Designing a minibinder against a Paenibacillus terrigena monooxygenase

The target is an antibiotic biosynthesis monooxygenase from Paenibacillus terrigena, or possibly one domain of it. The site is a largely hydrophobic face of beta sheet, interrupted by asparagines and bordered by helices and loops.

Target sequence: MIVVTNTIQIRKGHGESIAERFQNPKGVHHMPGFISMELWLTQNLEECDEIKVNTTWENREAFDGWVKSDSFKQSHGDRNKAQAERSENTADGSEEGPIILGNKISMHTVLFTVDAEPVKA

The starting binder has three helices and 66 residues: MSEAERLIREARELLEEYAPDDPDARRWFRSTVRQFRESGGDDDDEEYGRLFMFSIKQYLAFILPD

Structure prediction before any mutation:
Amino acid sequence: MIVVTNTIQIRKGHGESIAERFQNPKGVHHMPGFISMELWLTQNLEECDEIKVNTTWENREAFDGWVKSDSFKQSHGDRNKAQAERSENTADGSEEGPIILGNKISMHTVLFTVDAEPVKA
Amino acid sequence: MSEAERLIREARELLEEYAPDDPDARRWFRSTVRQFRESGGDDDDEEYGRLFMFSIKQYLAFILPD
Repeated sequence: MIVVTNTIQIRKGHGESIAERFQNPKGVHHMPGFISMELWLTQNLEECDEIKVNTTWENREAFDGWVKSDSFKQSHGDRNKAQAERSENTADGSEEGPIILGNKISMHTVLFTVDAEPVKA
Repeated sequence: MSEAERLIREARELLEEYAPDDPDARRWFRSTVRQFRESGGDDDDEEYGRLFMFSIKQYLAFILPD
């Protein structure tokens, strides 16, 4: 069992709105061997906001299968071409650069899990 | 061409097709490259290629509608 974590730095004040965009898993949750997705908002940061997108897979082969699938291309045509026009038409006079500041990917083997004890009836 | 180079090229093509003028996409791409270069990875590293494609697909799923 593995966890792939994408840690994303976000312009301060935008972390929660970005995190909401991941609430719809866009089909990854149907991939063979997918176990779960958790999204974490990092607390007590001063210079930026941060989220961690964690996907858990049964094994490496399941993760590789999703990486290599073309299901994404089949579901999304040229739908993002209009976005270039939107960027040009930003009404705010500020020099607003990218909202996403960067990301870092790490892969983890889950060594063991300890679950809460069931409540005795 | 190695599998890693193919995956990285495919990821770049996806980004150019679906987010060609997106400054967040450009920042995301550069950040991914920087991470692996600073950790000693190269374009022929199979792990690098897989994680690169994963990163781009995750970003695109974030910005695109259903």

Every structure and outcome here comes from computation, and no affinity has been measured. Each step makes one or more swaps in the parent sequence, the best binder up to that point, and is judged against it.

1. At the end of the binder's third helix, we change phenylalanine 62 to tyrosine and isoleucine 63 to leucine. Phe62 lies against target Ile18, Arg21 and Phe22, and both backbones hydrogen-bond to that arginine. The design ranks better and becomes the parent sequence. Tyr62 now meets target Phe22, Pro25 and Lys26 and bonds to the Pro25 backbone, while Leu63 reaches target Phe22 and Ile100. A ring with a hydroxyl plausibly suits this exposed loop backbone, though either swap could be responsible.

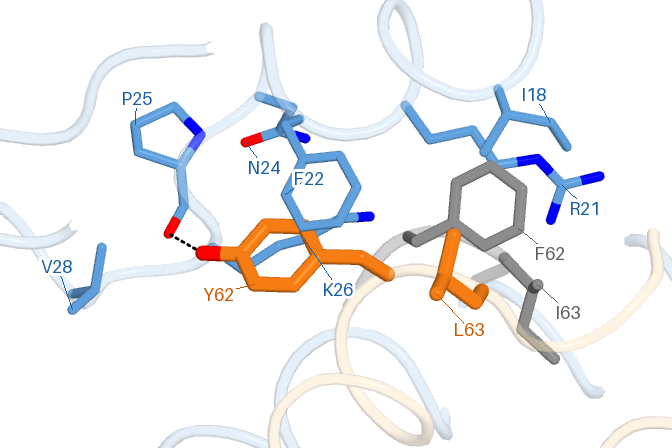
Phenylalanine 62 to tyrosine and isoleucine 63 to leucine, with old side chains gray, new ones orange and target residues, including Arg21, Phe22 and Pro25, blue. These views use one predicted model apiece and draw its polar contacts as dashes; the text goes by what most predictions agree on, which may be fewer bonds.

2. The next swap is alanine 61 to glutamate. The alanine touches target Phe72, and its backbone bonds to target Ser75. Predicted affinity is higher, and the swap is kept. Glu61 extends among target Lys26, Trp66, Ser71 and Phe72, hydrogen-bonding to Ser71 and the Phe72 backbone. It probably fills space that a methyl cannot while bringing a polar tip to polar partners.

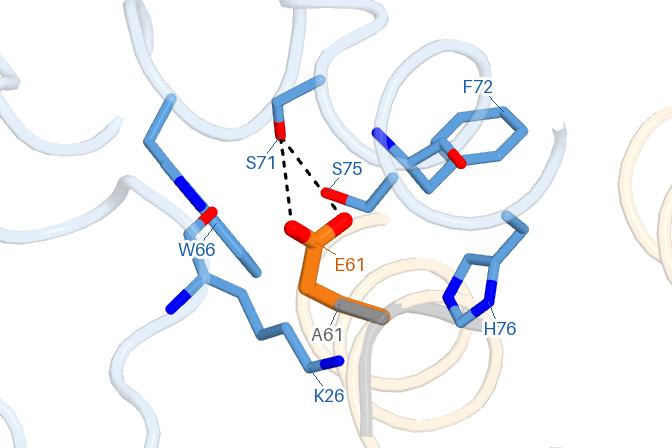
Alanine 61 to glutamate, among target Lys26, Trp66, Ser71 and Phe72.

3. This step changes alanine 4 to isoleucine and glutamate 47 to leucine. Ala4 has no lasting target contact, whereas Glu47 forms a salt bridge with target Arg60. The pair ranks worse. Leu47 rests on target Arg60 and Met107, and Ile4 stays off the interface. Losing the salt bridge may matter, but so may an effect of Ile4 on the binder's own fold.

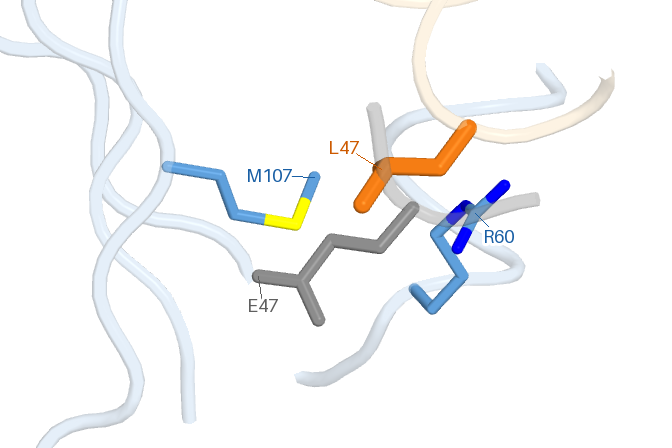
Glutamate 47 to leucine, beside target Arg60 and Met107.

4. Glutamate 47 to leucine now comes with tyrosine 48 to tryptophan and aspartate 66 to glutamine. Glu47 pairs with target Arg60, Tyr48 has no regular partner, and Asp66 grazes target Arg21, Arg79 and Arg86. The ranking hardly moves, so the parent sequence stays. Leu47 again meets target Arg60 and Met107, while Trp48 brushes target Ile105 and Gln66 target Arg21. New packing may roughly balance the missing charge pair.

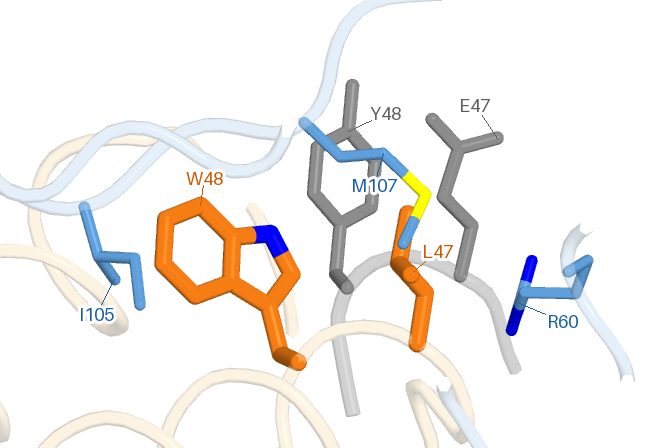
Glutamate 47 to leucine and tyrosine 48 to tryptophan, with target Arg60, Ile105 and Met107.

5. Here tyrosine 48 to tryptophan is made alone, at a position with no persistent target contact. Predicted affinity is lower. The tryptophan finds no partner either. Nearby, binder Arg50 leaves target Phe63 and approaches the like-charged target Arg60, but direct contacts do not explain the loss.

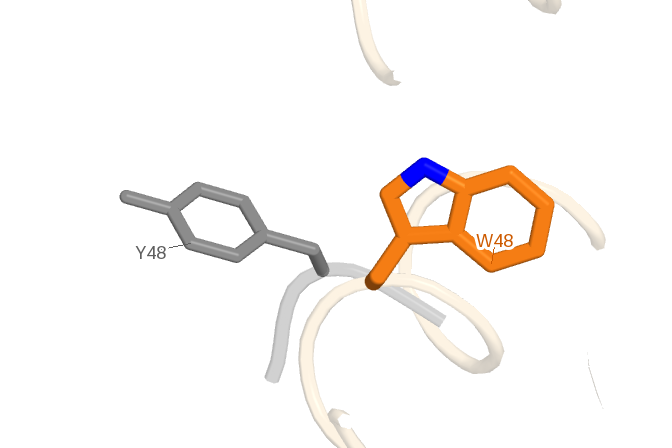
Tyrosine 48 to tryptophan, with no target residue near enough to draw.

6. Aspartate 45 to alanine, in a binder loop, accompanies tyrosine 48 to tryptophan. Neither original residue engages the target steadily. The design ranks about level with the parent sequence and is not kept. Both new residues also stay clear of the target. Comparison with step 5 suggests that Ala45 offsets the tryptophan's cost, perhaps from within the binder.

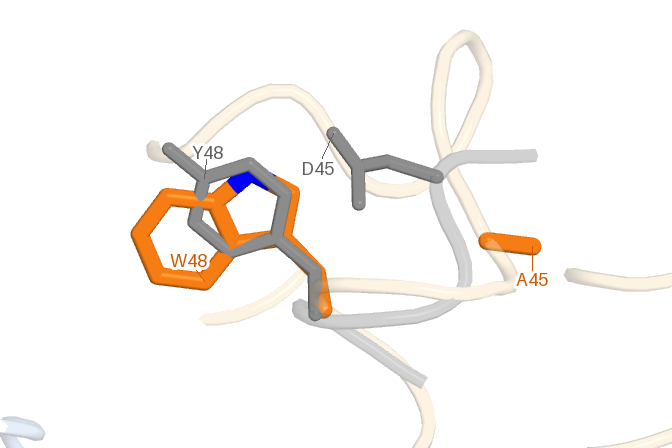
Aspartate 45 to alanine and tyrosine 48 to tryptophan, with the old binder overlaid on the new pose and no target residue in range.

7. We change aspartate 24 to tyrosine, arginine 27 to methionine and lysine 57 to glutamate. Asp24 bonds to the backbone of target Ile99 and Ile100, and Arg27 to that of target Leu101. Lys57 lies along target Trp66, Val67 and Phe72 and bonds to the target's Ser69 backbone. This design ranks far worse. It cannot be placed reliably on the target, so there are no new contacts to read. Disturbing several backbone anchors at once is a likely cause.

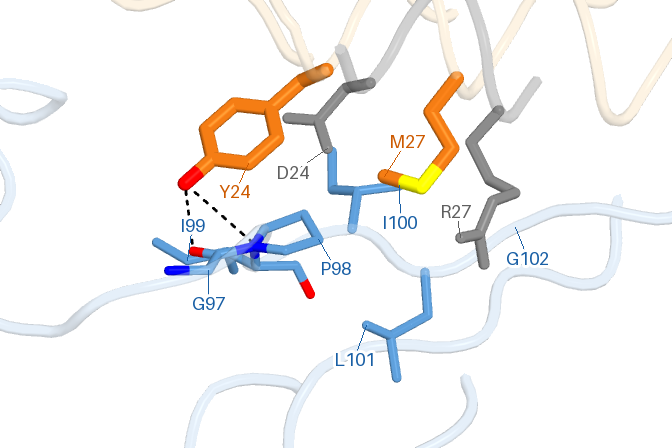
Aspartate 24 to tyrosine and arginine 27 to methionine, by target Gly97 through Gly102.

8. The swaps are tryptophan 28 to phenylalanine, glutamate 47 to proline, glutamate 61 to methionine and aspartate 66 to glutamine. Trp28 covers target Asn6, Ile8, Ile100 and Asn103, Glu47 pairs with target Arg60, Glu61 bonds to target Ser71 and Phe72, and Asp66 is peripheral. The result is lower predicted affinity. Phe28 retains only target Asn103, Pro47 loses the salt bridge, and Met61 touches target Trp66 and Phe72 without hydrogen bonds. Those losses, perhaps with proline straining the helix, seem to outweigh Gln66's closer contact with target Arg21 and Arg86.

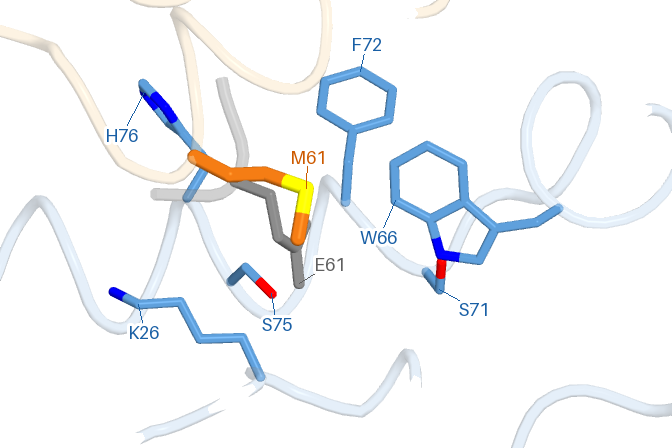
Glutamate 61 to methionine, among target Lys26, Trp66, Ser71 and Phe72.

9. Next come glutamine 35 to valine and leucine 51 to tyrosine. Gln35 lies on target Lys104 and Ile105, bonding to the latter's backbone, and Leu51 sits on target Ile105 and Met107. The variant ranks worse. Val35 keeps only target Lys104, while Tyr51 adds target Phe63. Valine's side chain cannot make the hydrogen bond, and the larger ring may displace binder Ser55, which loses its bond to target Asn6.

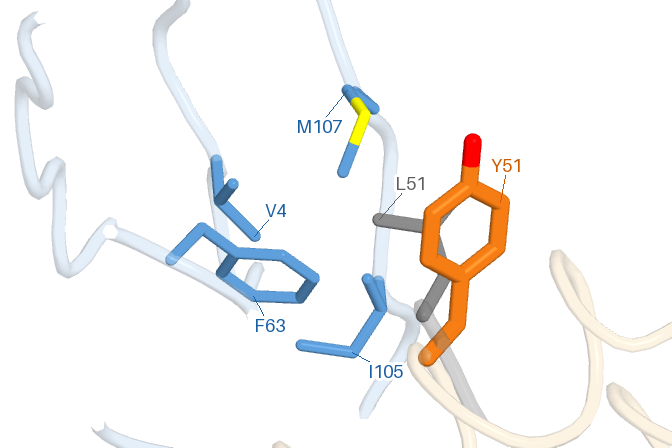
Leucine 51 to tyrosine, with target Val4, Phe63, Ile105 and Met107.

10. This step takes tyrosine 18 to proline, leucine 60 to methionine and aspartate 66 to lysine. Tyr18 and Leu60 both press on target Phe72, while Asp66 skims target arginines. Predicted affinity is much lower. All three replacements make only glancing contacts, and neither Pro18 nor Met60 holds target Phe72. That loss is a plausible cause, and proline may also distort the binder's first helix.

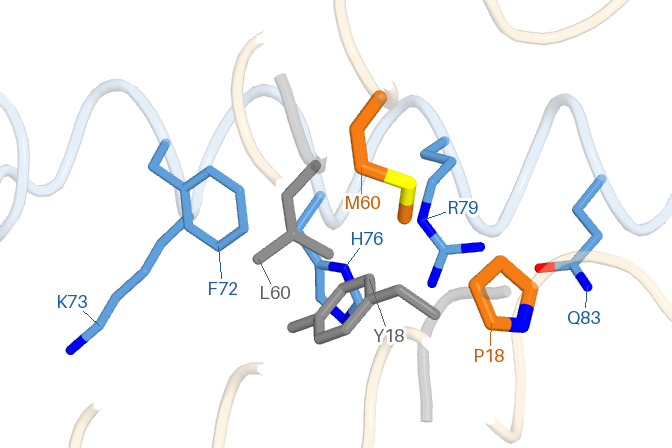
Tyrosine 18 to proline and leucine 60 to methionine, with target Phe72, His76, Arg79 and Gln83.

11. We change threonine 32 to serine, leucine 64 to alanine and aspartate 66 to glutamine. Thr32 bonds to target Asn103, Leu64 touches target His76 and bonds through its backbone to target Arg21 and Arg79, and Asp66 is only loosely engaged. The design ranks better, and all three swaps carry forward. Ser32 preserves its bond, Ala64 just grazes target His76, and the Gln66 backbone bonds to target Gln83. Binder Leu51 also gains target Phe63. A slimmer, uncharged tail may seat more easily, but no swap is isolated.

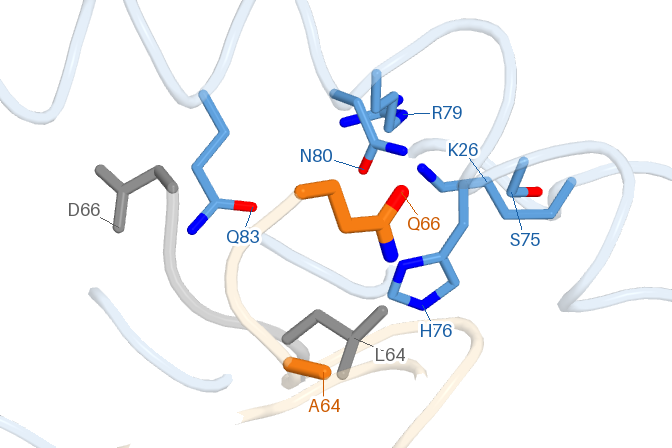
Aspartate 66 to glutamine and leucine 64 to alanine, near target His76, Arg79 and Gln83, with the old binder overlaid on the new pose.

12. The swaps are glutamate 13 to arginine, tryptophan 28 to phenylalanine, arginine 50 to glutamate and leucine 60 to isoleucine. Glu13 is off the interface, Trp28 covers the sheet, Arg50 touches target Phe63 and pairs with target Asp64, and Leu60 meets target Phe72. Together they rank worse. Arg13 and Ile60 behave like their predecessors, but Phe28 loses target Asn6. Glu50 pairs with target Arg60 while sitting beside the acidic target Asp64. The smaller ring or that repulsion could explain the drop.

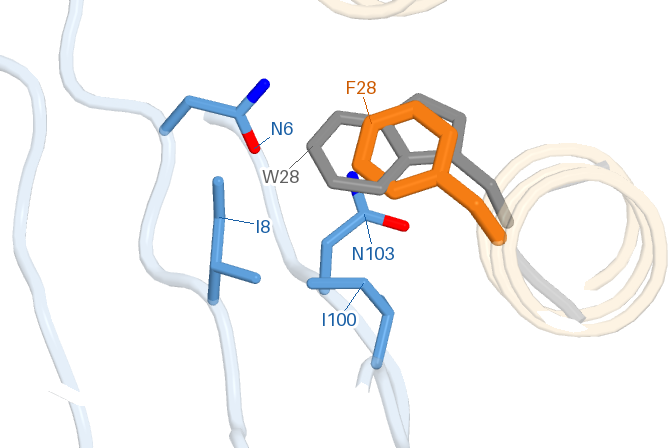
Tryptophan 28 to phenylalanine, with target Asn6, Ile8, Ile100 and Asn103.

13. Here we take arginine 27 to leucine, serine 31 to aspartate, leucine 51 to isoleucine and tyrosine 62 to leucine. Arg27, Ser31 and Tyr62 bond to target Leu101, Asn103 and Pro25 respectively, and Leu51 spans target Phe63, Ile105 and Met107. Predicted affinity is far lower. Both new leucines forfeit those bonds, Asp31 holds the backbone of target Asn103 but not its side chain, and Ile51 reaches only target Ile105. The damage is probably cumulative.

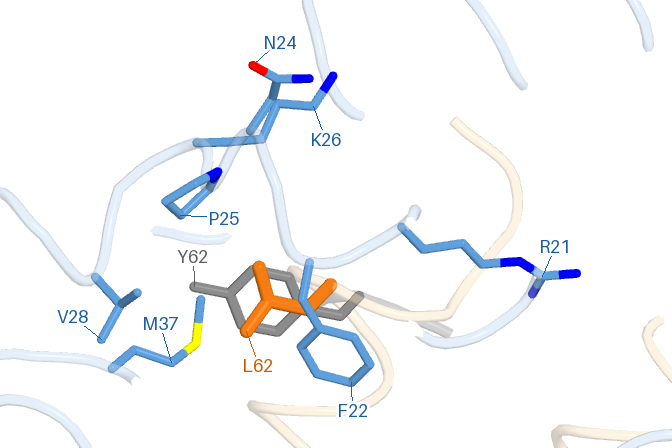
Tyrosine 62 to leucine, among target Phe22, Pro25, Lys26 and Met37.

14. This step combines glutamate 38 to arginine, serine 39 to glutamate, glutamate 47 to leucine and tyrosine 48 to tryptophan. Of the old residues, only Glu47 has a steady partner, target Arg60. The combination ranks better and becomes the parent sequence. Leu47 lies on target Met107, Trp48 brushes target Ile105, Glu39 stays clear, and Arg38 sits near the like-charged target Lys104. These contacts do not readily explain the gain. Since the swaps at 47 and 48 bring no net benefit in step 4, context seems to matter.

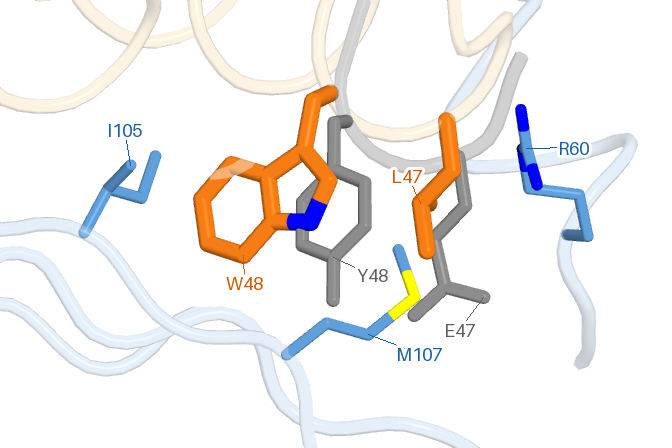
Glutamate 47 to leucine and tyrosine 48 to tryptophan, beside target Arg60, Ile105 and Met107.

15. Next are tyrosine 18 to phenylalanine, arginine 27 to lysine, arginine 38 to serine and leucine 47 to tyrosine. Tyr18 touches target Phe72 and His76, Arg27 target Pro98 and Leu101, and Leu47 target Met107, while Arg38 neighbours target Lys104. Predicted affinity is essentially unchanged, and the parent sequence stands. The packing survives at 18, 27 and 47. Lys27 loses the bond to the target backbone, which Ser38 may offset by removing a repulsion.

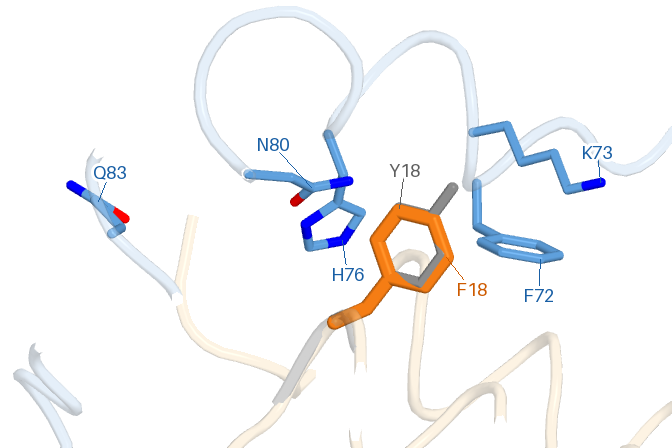
Tyrosine 18 to phenylalanine, near target Phe72, Lys73 and His76.

16. We change glutamate 16 to glycine, glutamine 58 to methionine, glutamate 61 to tryptophan and alanine 64 to arginine. Glu16 is off the interface, Gln58 bonds to target Asn6, Glu61 to target Ser71, Phe72 and Ser75, and the Ala64 backbone to target Arg21. The design ranks much worse. Met58 keeps only its packing against target Phe22, Trp61 bonds only to target Ser71, and Arg64 shifts to target His76. Lost polar pairing is a likely reason, and glycine may also loosen the first helix.

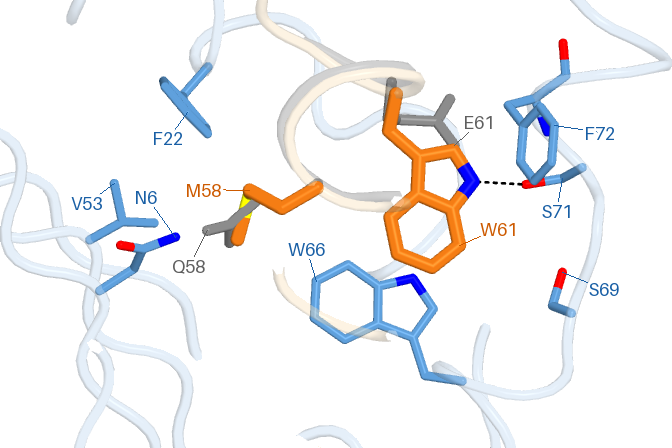
Glutamate 61 to tryptophan and glutamine 58 to methionine, with target Asn6, Phe22, Trp66, Ser71 and Phe72.

17. The swaps are tryptophan 28 to phenylalanine, arginine 38 to valine, arginine 50 to methionine and leucine 51 to asparagine. Trp28 lies on the sheet, Arg38 is near target Lys104, Arg50 pairs with target Asp64, and Leu51 covers target Phe63, Ile105 and Met107. Predicted affinity is sharply lower. Phe28 again loses target Asn6, Val38 has no partner, Met50 meets target Val67 and Lys68 without a salt bridge, and Asn51 keeps only target Ile105. An amide on that hydrophobic patch probably compounds the other losses.

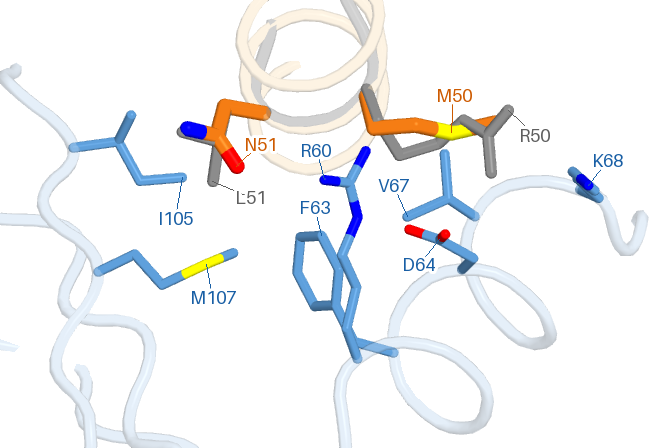
Arginine 50 to methionine and leucine 51 to asparagine, with target Phe63, Asp64, Val67, Ile105 and Met107.

18. A single swap takes glutamine 58 to phenylalanine. The glutamine bonds to target Asn6 and touches target Phe22. This ranks far worse, even though the ring contacts target Asn6, Ile8, Phe22 and Val53. It probably buries the asparagine without a polar partner. Its bulk may also unseat the helix, since binder Arg50 loses target Phe63 and binder Leu51 loses target Met107.

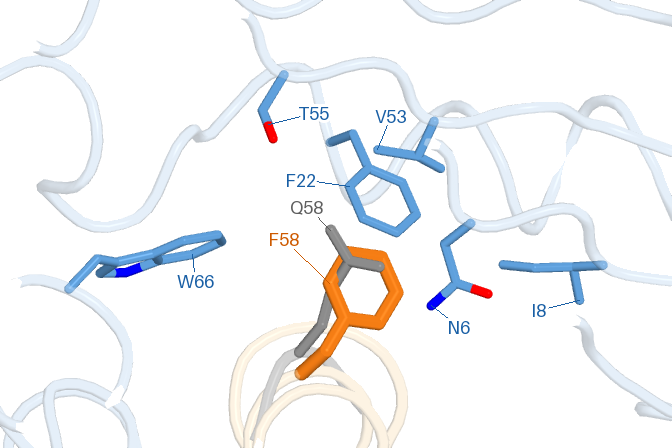
Glutamine 58 to phenylalanine, among target Asn6, Ile8, Phe22 and Val53.

The best design is the one from step 14, which also carries the swaps of steps 1, 2 and 11. It ranks far better than the start, and its interface is confidently predicted.

Final sequence: MSEAERLIREARELLEEYAPDDPDARRWFRSSVRQFRREGGDDDDELWGRLFMFSIKQYLEYLAPQ

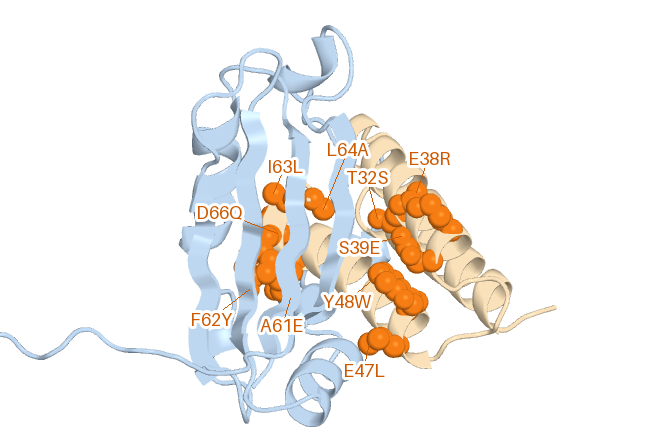
The whole final complex, with the target pale blue, the binder pale orange and side chains that differ from the start as orange spheres.

The predictions favor a binder that covers this hydrophobic site while satisfying the polar groups within it. Single swaps give the clearest evidence: glutamine at binder position 58, facing target Asn6, and glutamate at 61, reaching target Ser71 and Ser75. Grouped swaps suggest tryptophan at 28 over the sheet, leucine at 51 against target Phe63, Ile105 and Met107, arginine at 50 opposite target Asp64, and tyrosine at 62 beside target Pro25. They also point to an aromatic ring at 18 and an aliphatic side chain at 60 around target Phe72. Binder Phe54 sits centrally on target Val4, Phe63 and Trp66, but is never varied.

Along the target stretch from Pro98 to Ile105, the favored designs keep hydrogen-bonding side chains at binder positions 24, 27, 31, 32 and 35. Binder positions 38, 47 and 48 are more negotiable and depend on their neighbours. The predictions argue against trading hydrogen bonds for hydrophobic bulk, above all at 58, and more tentatively against shrinking the ring at 28, making 51 polar, or introducing proline or glycine into the helices.